# Side-chain swaps in a minibinder against a DUF4242 domain-containing protein

Target, a DUF4242 domain-containing protein from Mycobacteriaceae: MSMRTQHVPCFLVEWYRPEFGPEPRERSAAALSACAESMTANGCPVELVTMLAVPSDESLFAVFTAGSADLVAKTCDQAGMPAQRLTAADITLSRSKG

Starting minibinder, 71 residues: NNSKFVRVIFLPPKGGRESIEEDLETAKEMLKQLEKEVKSADEEDADKIKIIMKVLKIVMKRLEKRLKRLQ

Here is the predicted structure of the unmutated complex.
């Protein structure tokens, strides 16, 4: 009962990329993560939570936590990966202290 | 902590309608495994697993819609 519930806005980003392989996907993850770290260092917290490659649709998905969709879009732009679709996902993140 | 919380999930490369069905089955299997993991995970890991599970559900809904459009 003592868990502290924190509502953390999450955003789903989608790209259509025909060149899917382990190396391009890893470079994309690194670029997005580095730009999220840069945004956070500049006082605009952005975190890359996960990436999901769905080759059947030649789609790459990423989930970010951030204060707004605009911050996520800016992060993706700075990484050279302008978001092709950006959807707000209502996700509640539970956080507790040990 | 300097632990990395980012999980990168890649489904195997395939194409076409049959590949959407295979990606859906793989995603369902991953979701069931995460449901087991979240029950026994530390609080920090459980938070990340819950986010991944919700994203998988969103992606699965979209794949189901795309599959119906191909009919």

The site centres on a target strand running through V49, T50, M51, L52, A53 and V54, followed by P55, S56 and D57. Initially, the binder's strand pairs with it, while the binder's second helix covers nonpolar side chains including target L52, F61 and V63.

All structures and binding effects here are computed, and none has been measured. Each round alters the incumbent, the best design so far. Residues belong to the binder unless marked as the target's.

## Round 1: D23N + L56Q

Q: What happens when an acid and a leucine both become amides?

A: Predicted affinity falls, and the start remains the incumbent. D23 hydrogen-bonds to target S56, and L56 rests against target L52. The variant cannot be placed reliably, so the loss of charge or of nonpolar packing could be responsible.

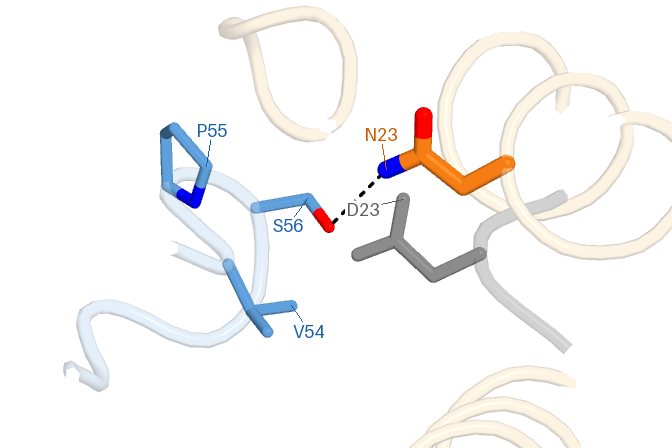
D23N near target V54, P55 and S56, with the old side chain gray, the new orange and target residues blue. Only one of the repeated predictions is pictured each time, with dashes for its possible hydrogen bonds; the text follows the consensus of the predictions, so the two can differ.

## Round 2: F10Y + E18P

Q: What do a ring hydroxyl and a loop proline bring?

A: The pair comes out ahead in the prediction and is kept. Y10 lies against target R25 and A53, as F10 does. P18 meets target P55 and S56, whereas E18 has no lasting partner. That added packing may help.

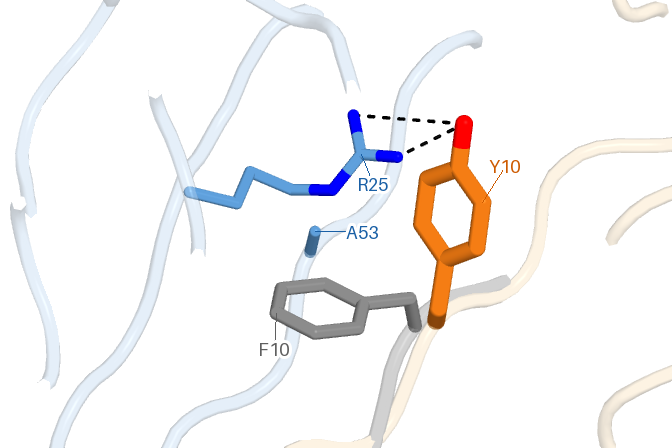
F10Y beside target R25 and A53.

## Round 3: Y10F + P18D + D47Q

Q: What if the hydroxyl goes and two other positions change?

A: Predicted affinity is about level, so the incumbent stays. F10 keeps the ring's contacts, but D18 loses the proline's. Q47 trades a salt bridge with target R95 for a hydrogen bond to the backbone of target S94, possibly offsetting that loss.

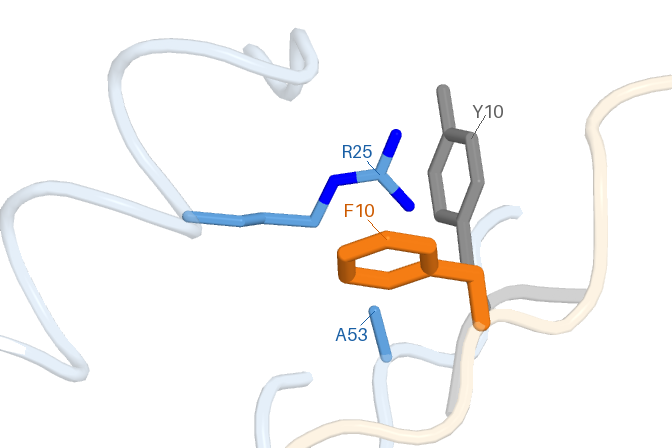
Y10F with target R25 and A53.

## Round 4: I9L + I20P

Q: How does the binder take these two isoleucine replacements?

A: The predicted effect is negligible, and neither is kept. L9 preserves backbone pairing with target M51 and A53 and packing against target L52. P20 settles onto target S56, while L63 leaves target V54.

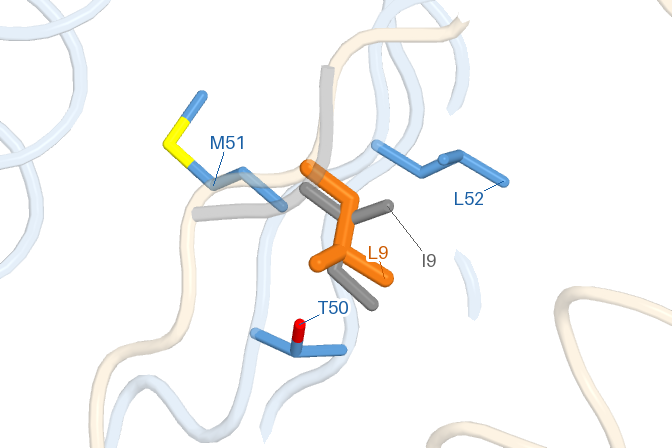
I9L alongside target T50, M51 and L52.

## Round 5: R7I + D23L + V59T + R62S

Q: What follows from removing three charges and making a valine polar?

A: The variant is predicted to bind far worse and is dropped. No trustworthy pose emerges. The swaps remove the groups through which D23 bonds to target S56 and R62 pairs with target E14 and D57. They also put a hydroxyl where V59 nestles among target L52, V54 and F61. Blame cannot be divided, though D23 also changes in round 1.

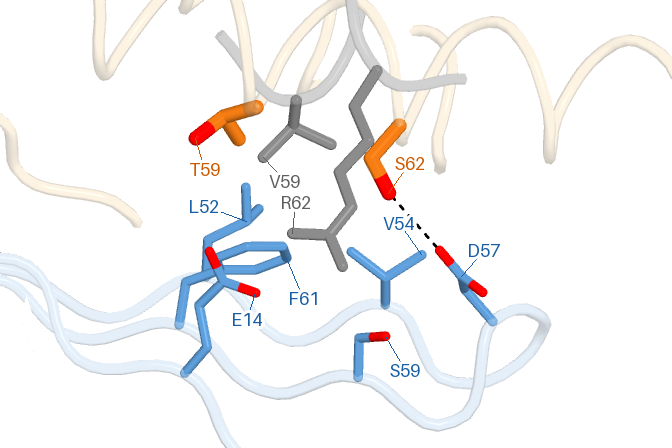
R62S + V59T amid target E14, L52, V54, D57, S59 and F61.

## Round 6: F5Q + Y10F

Q: Does the tyrosine hydroxyl matter when paired with a swap at position 5?

A: Predicted binding hardly moves, and the incumbent stands. Either residue at position 5 only grazes target V49. Both rings at position 10 contact target R25 and A53, suggesting that the hydroxyl adds little.

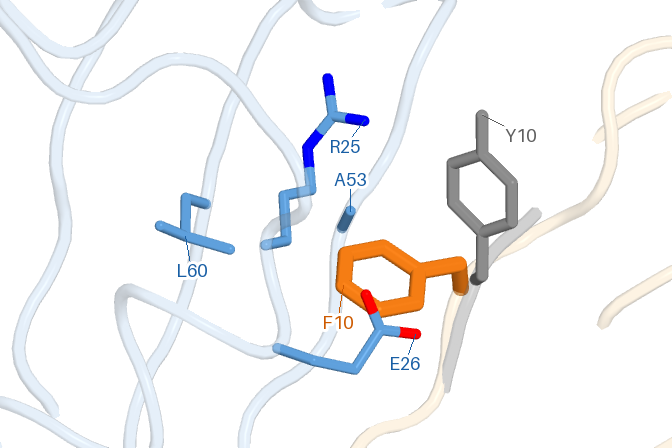
Y10F near target R25, E26, A53 and L60.

## Round 7: R7A + V55L + I58M

Q: What comes of a shorter strand residue and longer helix residues?

A: Predicted affinity rises, giving a new incumbent. A7 retains the hydrogen bonds to target T50 and M51, which need no arginine side chain. V55 touches target V63, but L55 also reaches target L52 and F61, and M58 finds target L12. Fuller coverage of this nonpolar patch is the likely benefit.

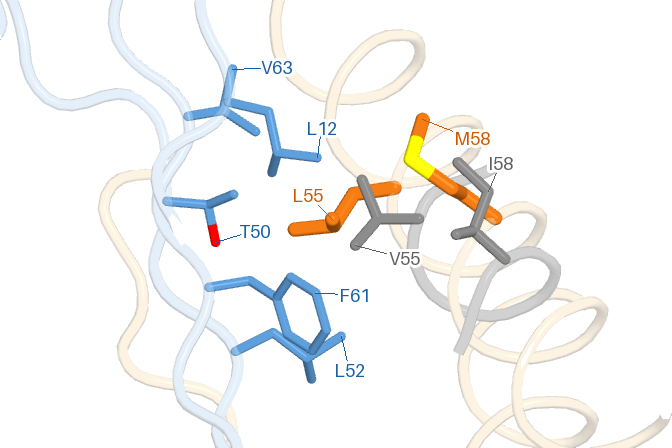
V55L + I58M among target L12, T50, L52, F61 and V63.

## Round 8: I9Q + P18Y + I52L + R62H

Q: How do swaps spread across strand, loop and helix add up?

A: The prediction is roughly a tie, and nothing carries forward. Q9 loses the pairing with target M51 and A53, and Y18 loses the proline's contacts. L52 still meets target T50. H62 hydrogen-bonds to target D57 in place of a salt bridge with target E14. The contacts do not explain why these losses cost so little.

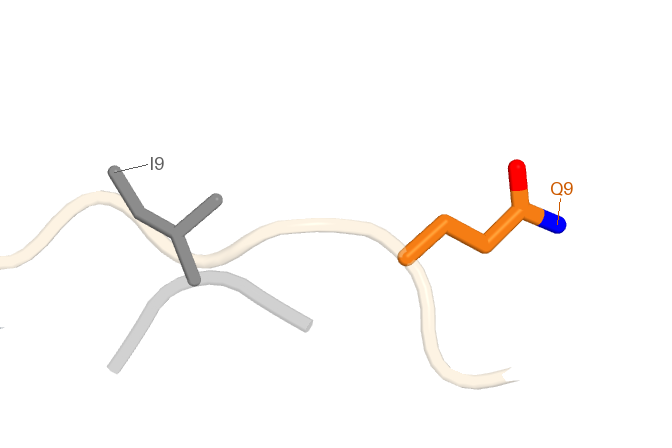
I9Q, with the old binder laid onto the new pose.

## Round 9: P18L + E43T + R62H

Q: How does the same histidine fare in different company?

A: This design comes out far behind in the prediction and is discarded. H62 behaves as before, and position 18 again loses contact. This time, T43 also forfeits a salt bridge with target R4, and M58 leaves target L12. Those differences from round 8 are plausible causes.

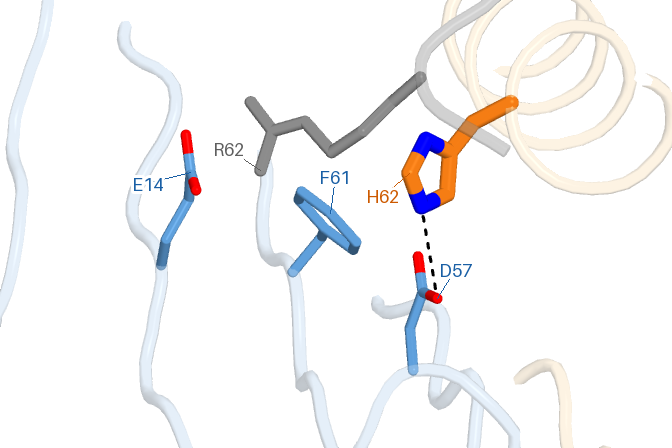
R62H near target E14, D57 and F61.

## Round 10: S19R + I20N

Q: What about arginine and asparagine where the first helix begins?

A: The predicted effect is negative, so the incumbent holds. R19 merely brushes target S56, as serine does. N20 gains a hydrogen bond to that residue, but R66 loses its own to the same residue's backbone. A new bond need not be a net gain.

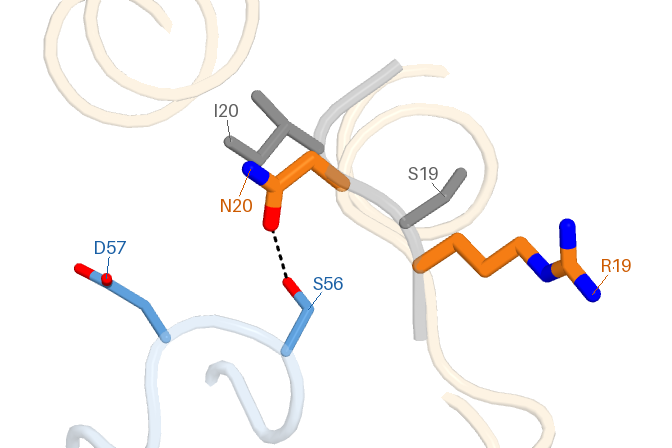
I20N + S19R beside target S56 and D57.

## Round 11: I20P + I52V

Q: What if proline at position 20 comes with a smaller residue at 52?

A: The variant is expected to bind about equally well and is not adopted. P20 again sits against target S56, V52 maintains contact with target T50, and D47 slips off target L93. Position 52 seems to tolerate modest changes in nonpolar shape.

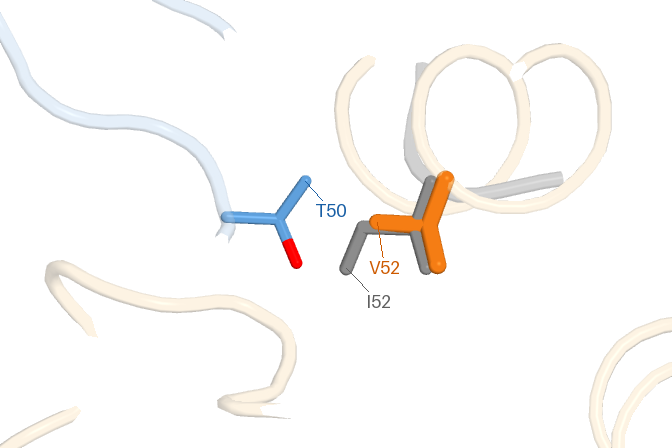
I52V next to target T50.

## Round 12: V8N + I9L + R66K

Q: What do two strand swaps and a change of basic residue do?

A: The result is expected to be a stronger binder and becomes the incumbent. N8 gives up contact with target R25, and L9 loses backbone pairing, while K66 keeps the salt bridge with target D57. Meanwhile, R17 meets target P55 and forms a salt bridge with target E58. This rearrangement may compensate, but no swap is isolated.

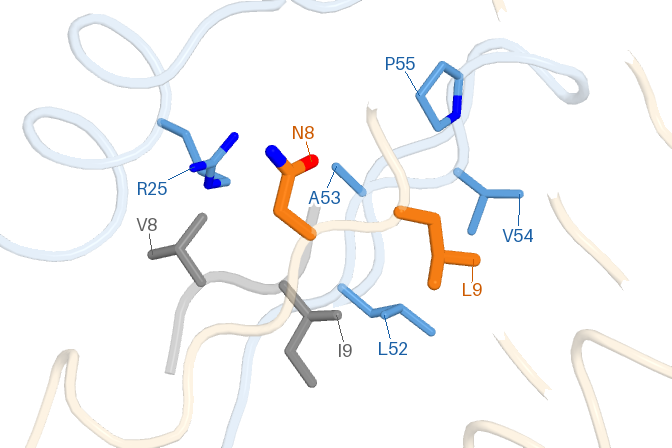
I9L + V8N, with the old binder laid onto the new pose, near target R25, L52, A53, V54 and P55.

## Round 13: P18E + L55V + K66R

Q: What happens when three positions revert to their starting residues?

A: Predicted affinity falls sharply, and the reversions are rejected. E18 leaves target P55, and V55 touches target L12 and V63 instead of target L52 and F61. R66 regains contacts around target S56 and D57, but R17 loses its partners. The weaker reach toward target L52 and F61 may contribute, consistent with round 7.

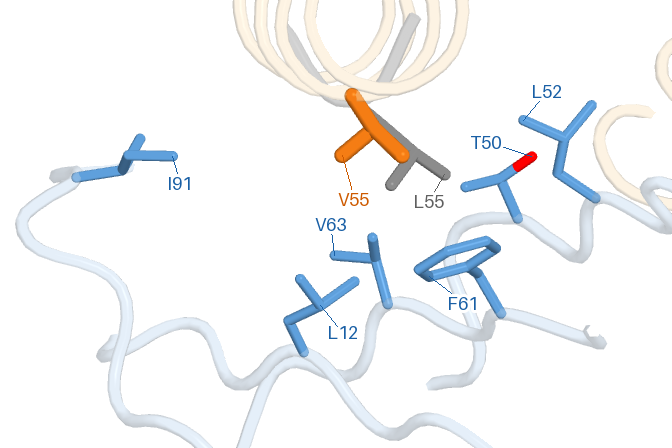
L55V among target L12, T50, L52, F61, V63 and I91.

## Round 14: A7V + L63Q

Q: How do a larger strand residue and a polar helix residue fare?

A: They come out behind in the prediction and are dropped. Position 7 has no stable contact either way in this pose. Q63 stays against target V54 and hydrogen-bonds to target S56, but loses packing against target D57. An amide may suit the neighbouring valine less well than leucine does.

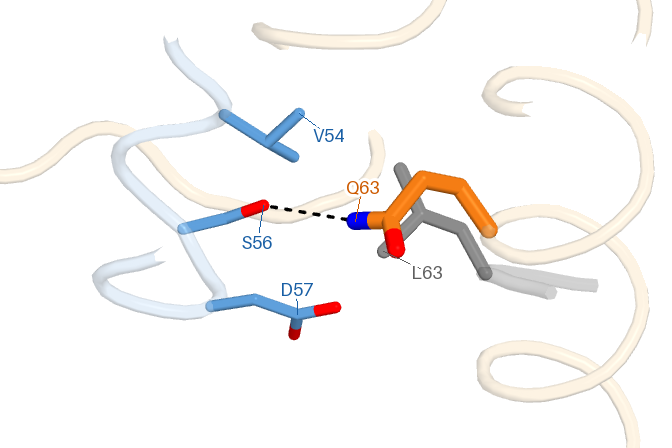
L63Q with target V54, S56 and D57.

## Round 15: P12G + K54A

Q: What comes of freeing a loop and trimming a lysine?

A: The design is predicted to bind better and takes over. G12 skims target P55, and A54 still contacts target I91. R17 loses its partners, but A7, N8 and L9 gain hydrogen bonds involving target T50, R25 and M51, respectively. Glycine's flexibility may let the strand reseat, though the swaps are not separated.

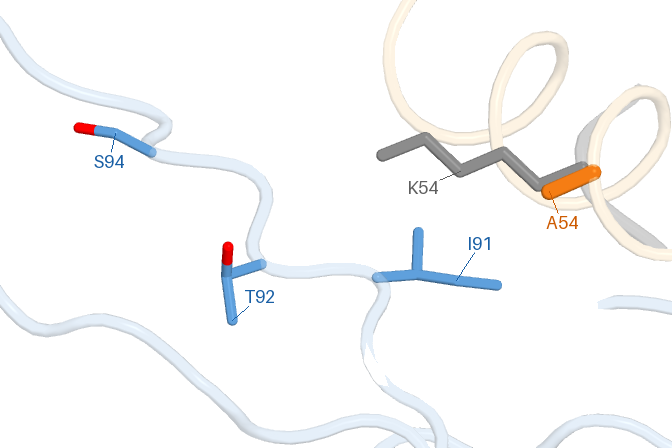
K54A beside target I91, T92 and S94.

## Round 16: F5G + L34F + D47L + R62V

Q: What if two charged residues turn nonpolar while a phenylalanine is removed and another added?

A: The predicted effect is positive, and all four swaps are kept. G5 and F34 make no persistent target contact, and L47 lightly touches target V8 and L93. V62 abandons the salt bridge with target E14 and packing against target F61, but ends a like-charge encounter with target R85. That relief may help, though the contacts offer no clear explanation.

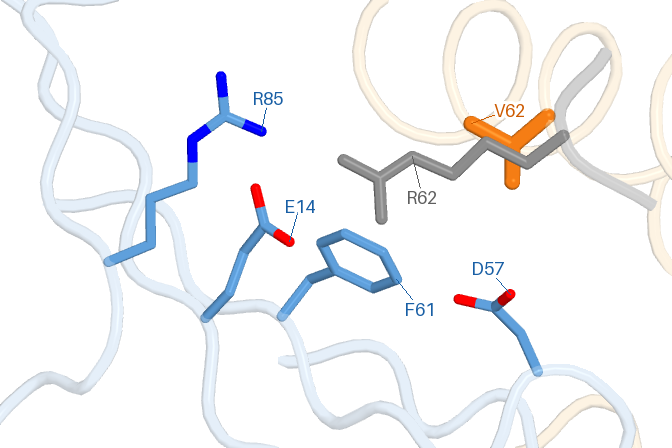
R62V near target E14, D57, F61 and R85.

## Round 17: L9Q + I51A + L56M

Q: What is the effect of altering three aliphatic side chains?

A: The variant is expected to be a much weaker binder and is set aside. Q9 keeps backbone pairing but loses contact with target L52, which M56 still touches. A51 scarcely reaches the patch of target C10, V49 and V63 that I51 covers. Since round 8 tolerates glutamine at position 9, lost bulk at 51 is the stronger suspect.

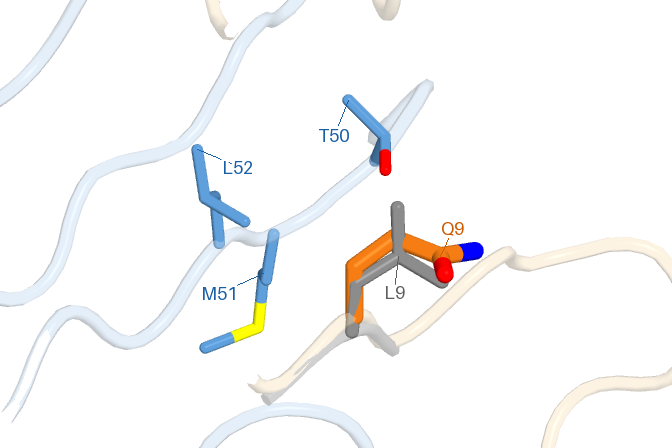
L9Q alongside target T50, M51 and L52.

## Round 18: A7F + K48N + K50Y

Q: What do two aromatic rings and an asparagine change?

A: Predicted affinity is essentially unchanged, as is the incumbent. F7 preserves the hydrogen bonds to target T50 and M51. N48 loses the salt bridge with target E47, while Y50 leans against target L93. These effects may cancel.

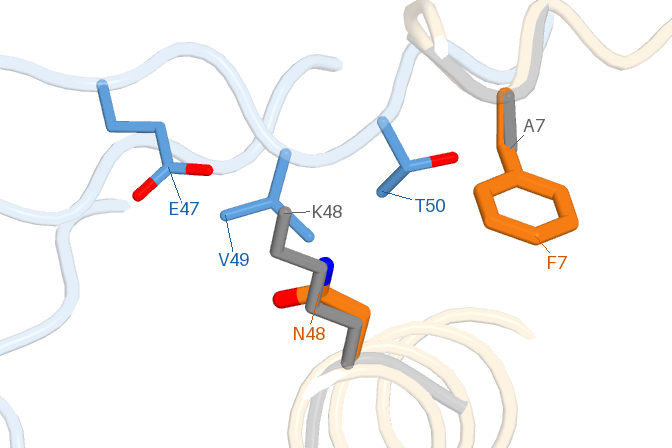
A7F + K48N near target E47, V49 and T50.

## Round 19: L9M + K50Q + I52Q

Q: How do a methionine and two glutamines compare with the incumbent?

A: They are predicted to bind far worse and are not kept. M9 and Q52 retain their predecessors' contacts, and Q50 reaches target L93, but M58 loses target F61. Polarity at position 52, where leucine and valine are tolerated, may be costly. The contacts alone do not account for so large a drop.

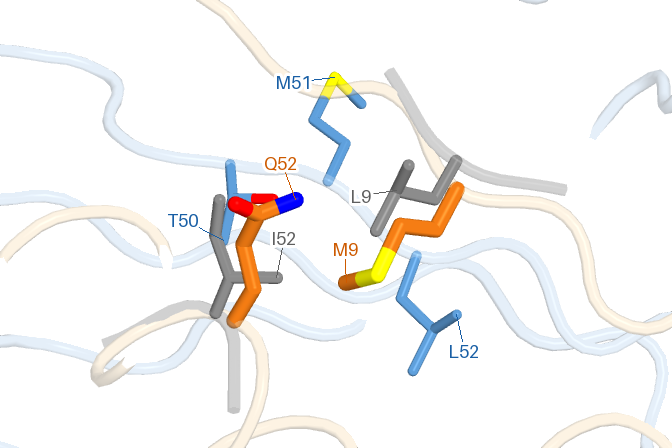
L9M + I52Q with target T50, M51 and L52.

## The resulting design

The best design comes from round 16 and is predicted to bind far better than the start, with a confidently modelled interface. It carries the swaps from rounds 2, 7, 12, 15 and 16.

Final sequence: NNSKGVANLYLGPKGGRPSIEEDLETAKEMLKQFEKEVKSADEEDALKIKIIMALLKMVMKVLEKKLKRLQ

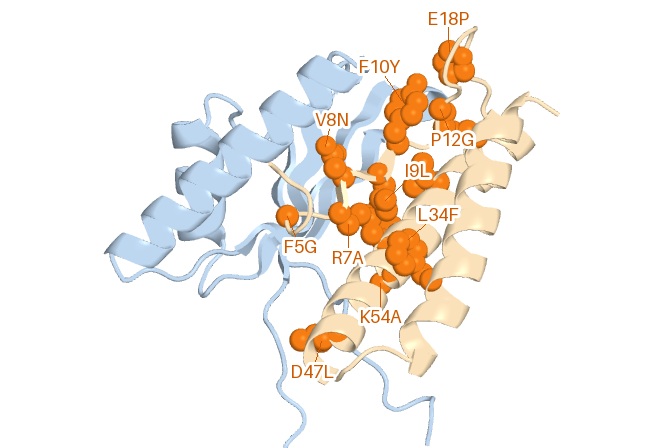
The final complex, with the target pale blue, the binder pale orange and side chains that differ from the start as orange spheres.

## What this target wants

The predictions favor a binder strand whose positions 7, 9 and 11 pair through their backbone with target M51 and A53. Position 7 accepts varied side chains, and either phenylalanine or tyrosine at 10 suits target R25.

They also favor a nonpolar helix face. I51 covers target C10, V49 and V63, while L55, M58 and V59 gather around target F61. Aliphatic residues at 52, 56 and 63 meet target T50, L52 and V54, respectively. At the rim, the best design keeps P18 against target P55, D23 hydrogen-bonded to target S56 and K66 paired with target D57. The salt bridges at 48 and 62 appear dispensable.

The predictions argue against shrinking 51 or 55, putting polar residues at 52, 56, 59 or 63, and replacing D23 or E43. Each warning is an inference from swaps made in combination.